# Recognizing a Basic, Mixed Surface: A Minibinder Against an AlpA Family Phage Regulatory Protein

The target is an AlpA family phage regulatory protein from Betaproteobacteria.

Target sequence: MLQISRSTAQAPTPALEKVPAAARRMGCSISGVYREIRAKRLGPLVKLSARSSALPSASVDSWIAARIAEAKQNTTGEKTDSAV

Starting minibinder: SSPYSILVVRFRSEDEEDANAVADEISEELDKKLDNWPIFDFFEDDDDDDNIWIIVLEVEKSSVEKAIKIVKRIIEKHRKRKKDFELDSIEVIN

The two are predicted to dock like this:
Amino acid sequence: MLQISRSTAQAPTPALEKVPAAARRMGCSISGVYREIRAKRLGPLVKLSARSSALPSASVDSWIAARIAEAKQNTTGEKTDSAV
Amino acid sequence: SSPYSILVVRFRSEDEEDANAVADEISEELDKKLDNWPIFDFFEDDDDDDNIWIIVLEVEKSSVEKAIKIVKRIIEKHRKRKKDFELDSIEVIN
Repeated sequence: MLQISRSTAQAPTPALEKVPAAARRMGCSISGVYREIRAKRLGPLVKLSARSSALPSASVDSWIAARIAEAKQNTTGEKTDSAV
Repeated sequence: SSPYSILVVRFRSEDEEDANAVADEISEELDKKLDNWPIFDFFEDDDDDDNIWIIVLEVEKSSVEKAIKIVKRIIEKHRKRKKDFELDSIEVIN
């Protein structure tokens, strides 16, 4: 009997991704990723070993969502003009 | 406001083993000469040819010049041995 386990995997495991992958998803340079980490808009950086780190993919997702939300807010131009 | 700076080091090496040796040597020198350096990350840059490697390290702001000297010295040592080795850049993020 075939179980559709993938459809019930609504308990996603936390994923980690390397900084080059995050940079590609964010559309910025490697340094840009580290600037966002320093500014605390992204992270935390997770130590995998003495010479390796990664980012929580959820943090990258949230960063992207925030940038999209910001762009939508600017596009809608919702301004607090006086009542017409 | 952080007491640390982040250094993003880009260097060219055609050989992963040689690139790993550079990363290992830099890490060992930092352990000997600096008191605290919380981040070390090392990976190949996928945006270019397969020959660019990136080392990212976080050092105390008072140690930035020393860290840069260490990086430059080690990369220059390897460049003297193999001509395909080259330091591309060191970017400082404060």

Every structure and every binding effect described here is computed; none has been measured.

## 1. Asparagine in place of Asp41 and tryptophan in place of Phe42

This double variant is predicted to destabilize the complex severely, so the starting design remains the parent. Both residues lie on the binder's second strand. In the parent, Asp41 forms a salt bridge with target Lys18 and hydrogen bonds to Tyr34 and the backbone of Ser53, while Phe42 pairs backbone to backbone with Arg51. The variant yields no reliable placement, so its contacts cannot be read. Asparagine's lack of charge probably contributes, but the tryptophan's share is unknown.

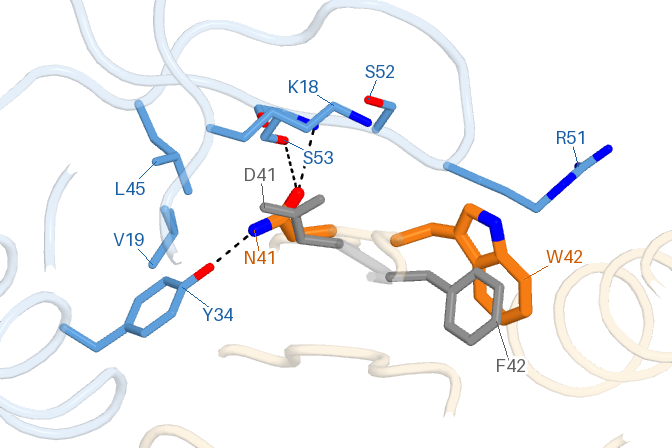
Asparagine in place of Asp41 and tryptophan in place of Phe42, with old side chains gray, new ones orange and target residues, including Lys18, Arg51 and Ser53, blue. Only one of the repeated predictions is pictured each time, with dashes for its possible hydrogen bonds; only those that persist from model to model count as bonds in the text.

## 2. Methionine in place of Ile93

The substitution underperforms in silico by a clear margin, and the parent is kept. Ile93, on the binder's fourth strand, rests against target Ser31 and Arg35. Methionine still reaches Arg35 and adds Tyr34, but gives up Ser31. A plausible reason is that the unbranched, more flexible side chain fills this site less well than isoleucine.

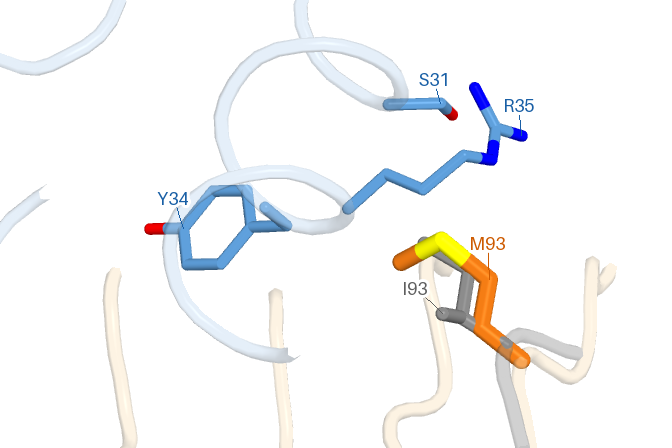
Methionine in place of Ile93, near target residues Ser31, Tyr34 and Arg35.

## 3. Valine in place of Ile93

Valine, too, is predicted to destabilize the complex, a plain loss that leaves the parent unchanged. Here the contacts offer little explanation: like isoleucine, the new side chain lies against Ser31 and Arg35 of the target. Valine is smaller, however, so it may simply cover less nonpolar surface.

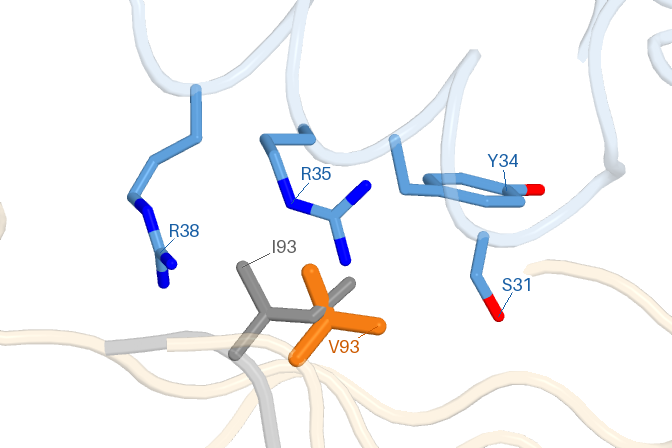
Valine in place of Ile93, with target residues Ser31, Tyr34, Arg35 and Arg38.

## 4. Aspartate in place of Val8 and methionine in place of Phe42

In silico this pair underperforms by a wide margin, and neither substitution is carried forward. Val8, on the first strand, only grazes target Ser31; Phe42, on the second, contributes its backbone pairing with Arg51. No dependable pose emerges for the variant. Placing a charge where a nonpolar side chain stood may be costly, but the two substitutions cannot be separated.

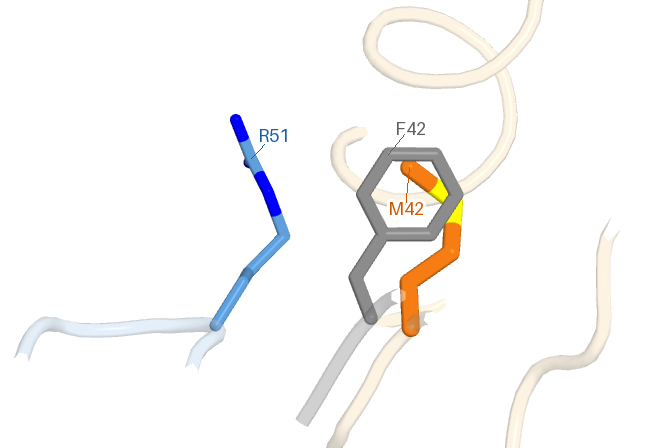
Methionine in place of Phe42, beside target residue Arg51.

## 5. Serine in place of Asp41

The predicted outcome is a large destabilization, with the parent retained. This variant tests position 41 alone. Serine keeps a hydrogen bond to target Ser53, but the salt bridge with Lys18 and the hydrogen bond to Tyr34 disappear. The likely reason is that serine, short and uncharged, cannot replace aspartate's pairing with a basic residue.

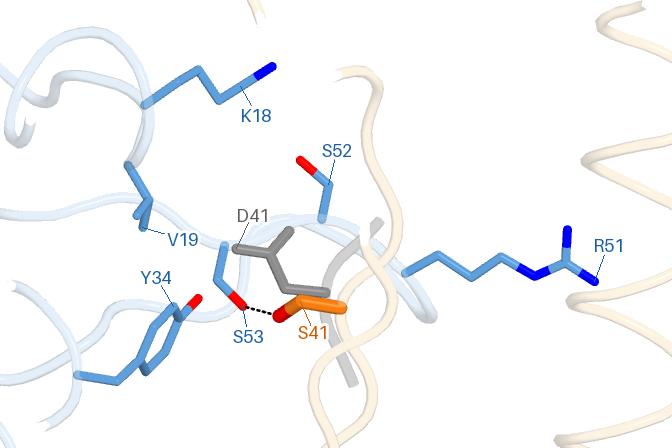
Serine in place of Asp41, among target residues Lys18, Tyr34, Arg51 and Ser53.

## 6. Glutamate in place of Asp41

Glutamate underperforms in silico, plainly though not drastically, and Asp41 stays in the parent. The new side chain still hydrogen-bonds to and rests against target Ser53, yet it loses Lys18 and Tyr34. Since the negative charge is preserved, the extra length is the probable problem: this site seems to need aspartate's size as well as its charge.

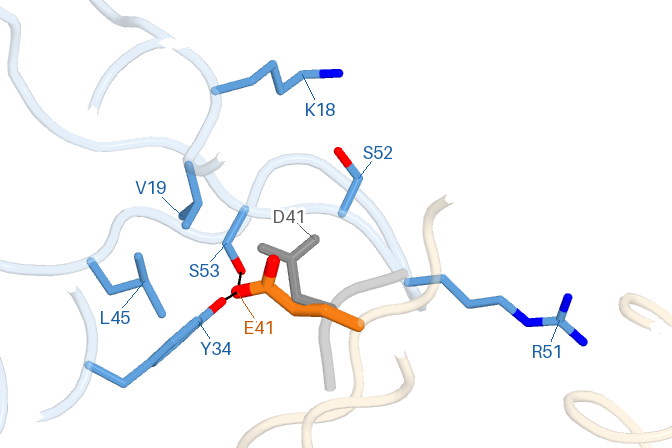
Glutamate in place of Asp41, near target residues Lys18, Tyr34 and Ser53.

## 7. Tryptophan in place of Phe40 and glutamate in place of Ile93

Together these substitutions are predicted to destabilize the complex strongly; the parent does not change. Phe40, on the second strand, lies against target Arg51, and Ile93 against Ser31 and Arg35. The variant's pose is too uncertain to interpret. Tryptophan's added bulk and the loss of a nonpolar side chain at position 93 are both possible causes, with no way to apportion the blame.

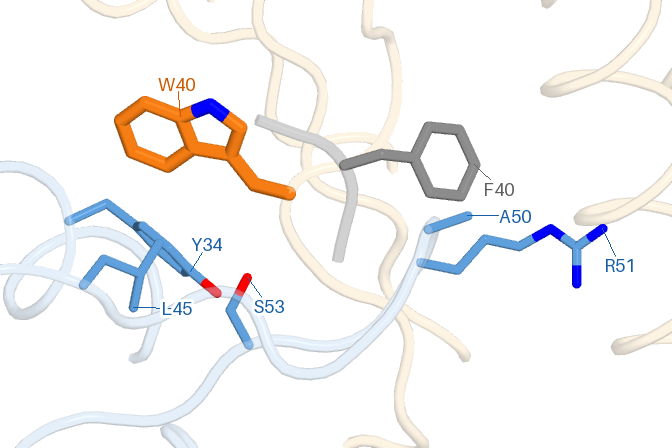
Tryptophan in place of Phe40, around target residues Leu45, Ala50, Arg51 and Ser53.

## 8. Alanine in place of Ser27 and glutamate in place of Asp41

The pair underperforms in silico, again by a clear margin, and is not adopted. Ser27, on the first helix, has no steady contact with the target, and alanine there only brushes Arg51. Glu41 hydrogen-bonds to target Tyr34 and Ser53, but still lacks the salt bridge with Lys18. That missing charge pairing is a reasonable explanation, consistent with glutamate alone at this position.

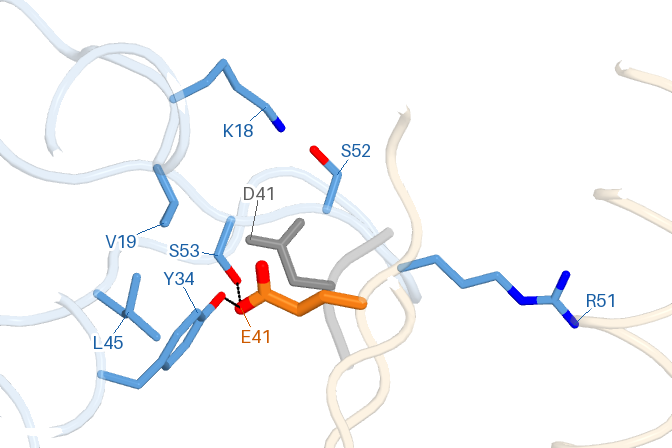
Glutamate in place of Asp41 in the double variant, with target residues Lys18, Tyr34 and Ser53.

## 9. Aspartate in place of Ile39 and aspartate in place of Glu44

The predicted effect is essentially neutral, so the parent stands. On the second strand, Ile39 exchanges its packing against target Leu45 for a salt bridge between Asp39 and Lys47. Asp44, like Glu44, just touches Pro20. Meanwhile, the unchanged Asp41 turns from Lys18 to Lys47 and loses its hydrogen bond to Tyr34. The new charge pairing may be offset by these losses.

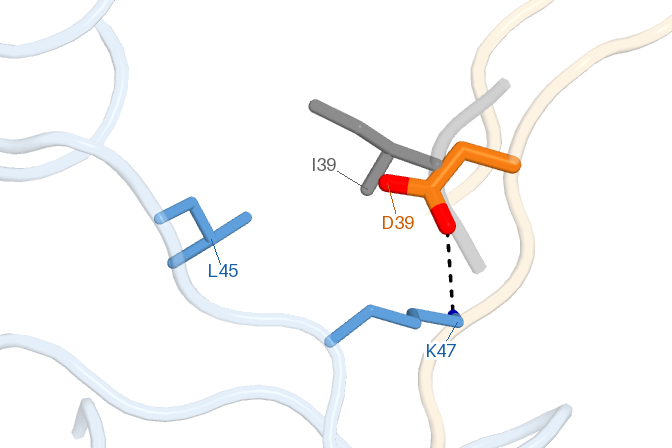
Aspartate in place of Ile39, near target residues Leu45 and Lys47.

## 10. Leucine in place of Phe40

Leucine is predicted to stabilize the complex by a large margin, and this variant becomes the parent. Phe40 lay against target Arg51; Leu40 instead packs against Leu45, while its backbone hydrogen-bonds to Ser53. Nearby, binder Trp37 gains contacts with Ala50, although the salt bridge from Glu58 to Arg38 is lost. A compact aliphatic side chain probably suits nonpolar Leu45 better than a bulky aromatic ring.

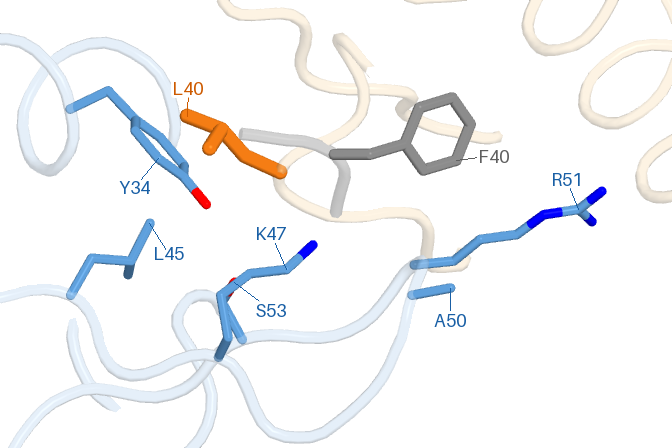
Leucine in place of Phe40, among target residues Leu45, Ala50, Arg51 and Ser53.

## 11. Valine in place of Ala23

In silico, the substitution performs on a par with the parent, which is kept. Ala23, on the first helix, scarcely meets target Arg51, whereas valine packs against it. The larger side chain gains contact, but covering a charged residue with a nonpolar group may bring little net benefit.

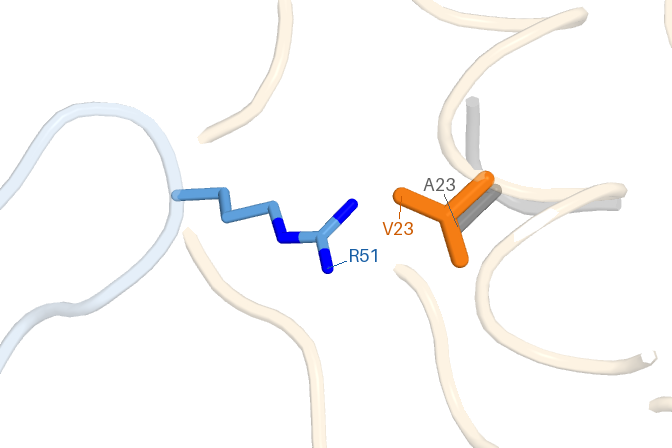
Valine in place of Ala23, beside target residue Arg51.

## 12. Proline in place of Ala23 and tyrosine in place of Phe43

This variant is predicted to destabilize the complex clearly, and the parent is unchanged. Pro23 packs against target Arg51, and Tyr43, on the second strand, retains Phe43's contacts with Pro20 and Ile30. Asp41, however, loses its hydrogen bond to the backbone of Ser53. Tyrosine's added polarity may not suit a nonpolar site, though proline in a helix could equally be at fault.

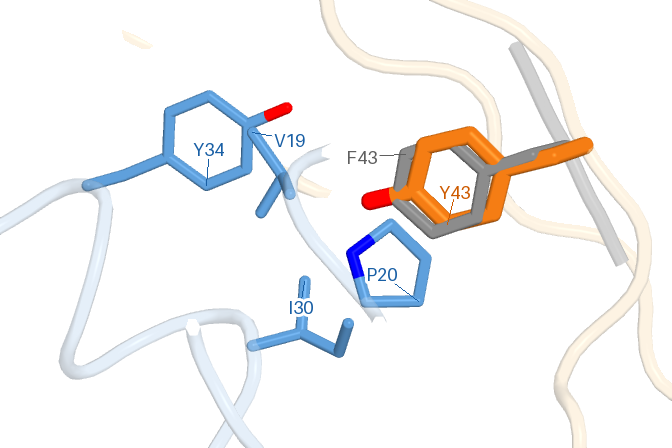
Tyrosine in place of Phe43, near target residues Val19, Pro20, Ile30 and Tyr34.

## 13. Histidine in place of Tyr4 and histidine in place of Phe42

The double substitution underperforms in silico, a plain loss, and is set aside. Both positions keep their backbone hydrogen bonds, His4 to target Arg38 and His42 to Arg51, and Trp37 even gains packing against Arg51. The listed contacts therefore do not account for the result. Histidine is more polar than either residue it replaces, which may matter at one site or both.

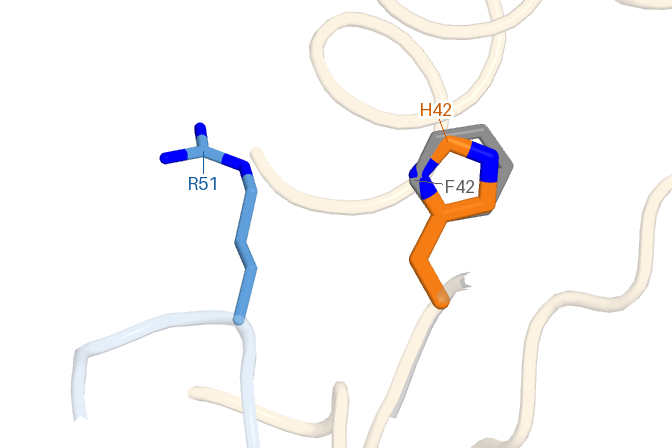
Histidine in place of Phe42, beside target residue Arg51.

## 14. Glutamate in place of Pro38 and valine in place of Ile54

The pair outperforms the parent in silico by a clear margin, and both substitutions are carried forward. Pro38, on the second strand, had no steady target contact; Glu38 forms a salt bridge with Lys47. On the third strand, Val54 only skims Ile30, where Ile54 had packed. Trp37 also loses its contacts with Ala50. The new pairing of opposite charges is the likelier source of the gain, but the substitutions were not tested apart.

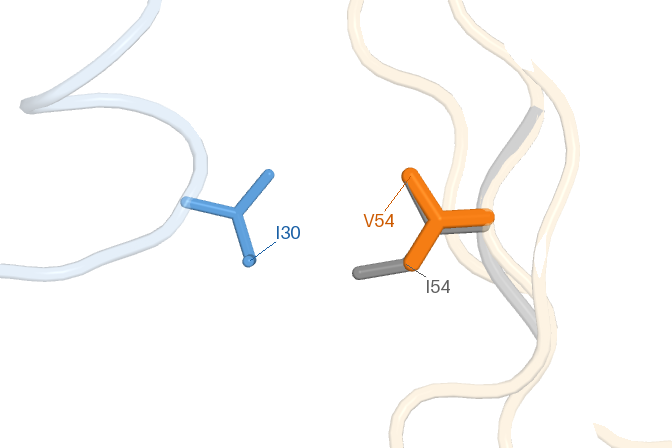
Valine in place of Ile54, near target residue Ile30.

## 15. Methionine in place of Leu40

Methionine makes no appreciable difference to the prediction, and Leu40 remains in the parent. The new side chain still packs against target Leu45 and adds Tyr34, while the backbone hydrogen bond to Ser53 persists. Both residues are nonpolar and flexible, which probably explains why they are interchangeable here.

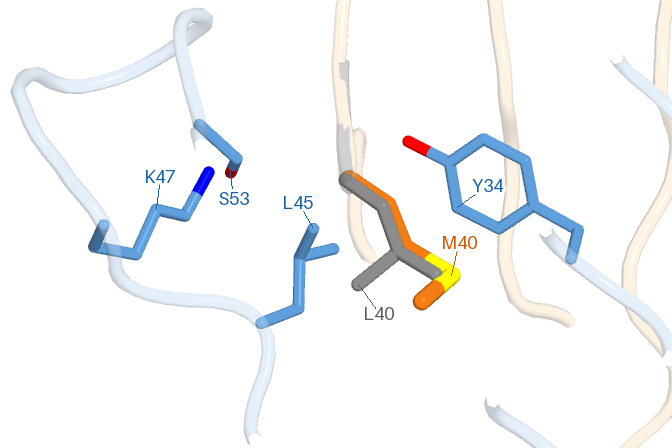
Methionine in place of Leu40, with target residues Tyr34, Leu45, Lys47 and Ser53.

## 16. Isoleucine in place of Val56 and glutamine in place of Lys61

Predicted binding is practically unchanged, so the parent is retained. On the third strand, Ile56 packs against target Tyr34 just as Val56 did. On the second helix, glutamine removes a positive charge lying close to Arg38, but Asp41 loses its hydrogen bond to Tyr34. Relief of like-charge repulsion may be offset by that loss.

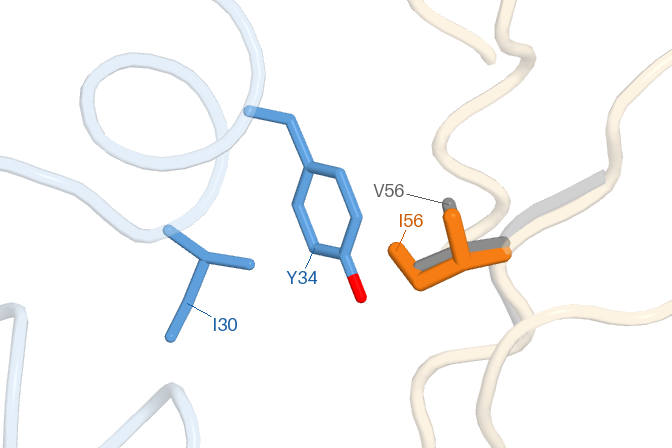
Isoleucine in place of Val56, near target residues Ile30 and Tyr34.

## 17. Histidine in place of Tyr4

Alone, this substitution leaves the prediction about where it was, and the parent keeps Tyr4. On the first strand, the residue's backbone hydrogen bond to target Arg38 is the same with either side chain. Because the backbone makes that contact, the side chain's identity probably matters little.

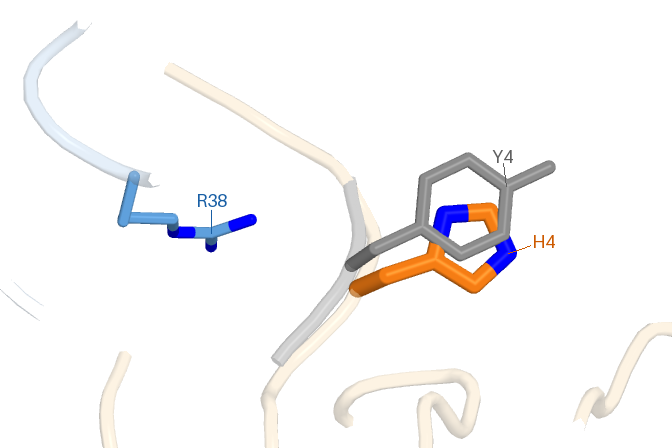
Histidine in place of Tyr4, beside target residue Arg38.

## The final design

The best design is the parent from variant 14, carrying leucine at position 40, glutamate at 38 and valine at 54. It is predicted to bind far better than the starting design.

Final minibinder: SSPYSILVVRFRSEDEEDANAVADEISEELDKKLDNWEILDFFEDDDDDDNIWVIVLEVEKSSVEKAIKIVKRIIEKHRKRKKDFELDSIEVIN

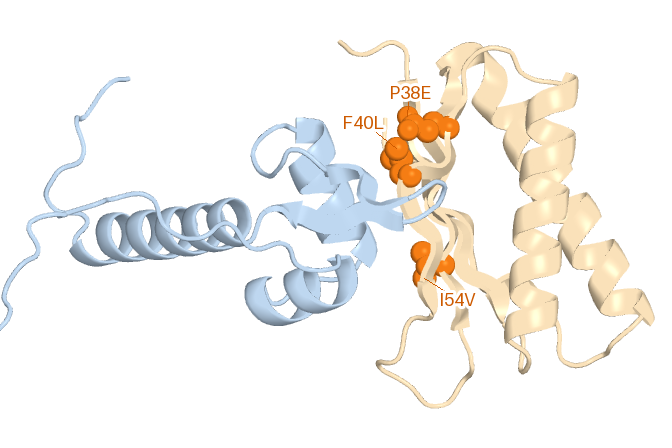
The whole final complex, with the target pale blue, the binder pale orange and the side chains that differ from the start shown as orange spheres.

## What this target wants from a binder

The predictions favor acidic side chains matched to the target's basic residues. Asp41 is the clearest case: serine and glutamate each lose alone, so charge and short length both appear to matter as it meets Lys18, Tyr34 and Ser53. Glu38 probably helps by pairing with Lys47, though it arrived together with Val54. Asp24, Asp47 and Glu91 pair with Arg51, Arg24 and Arg35, but were never varied.

Between these charges, the interface favors nonpolar side chains of fitting size. Position 40 prefers leucine to phenylalanine and accepts methionine. Position 93 favors isoleucine over valine or methionine. Phe43 sits against Pro20 and Ile30; tyrosine there lost only in company with proline at 23, so that lesson is tentative. So is the case for keeping Phe42, since every replacement came with a second substitution.

Tyr4 and Ala23 tolerate change, to histidine and valine respectively. What to avoid, on this evidence, is removing or lengthening the acid at 41 and trimming the nonpolar side chain at 93. Extra bulk at 40 is also suspect, although tryptophan was tried there only alongside a change at 93.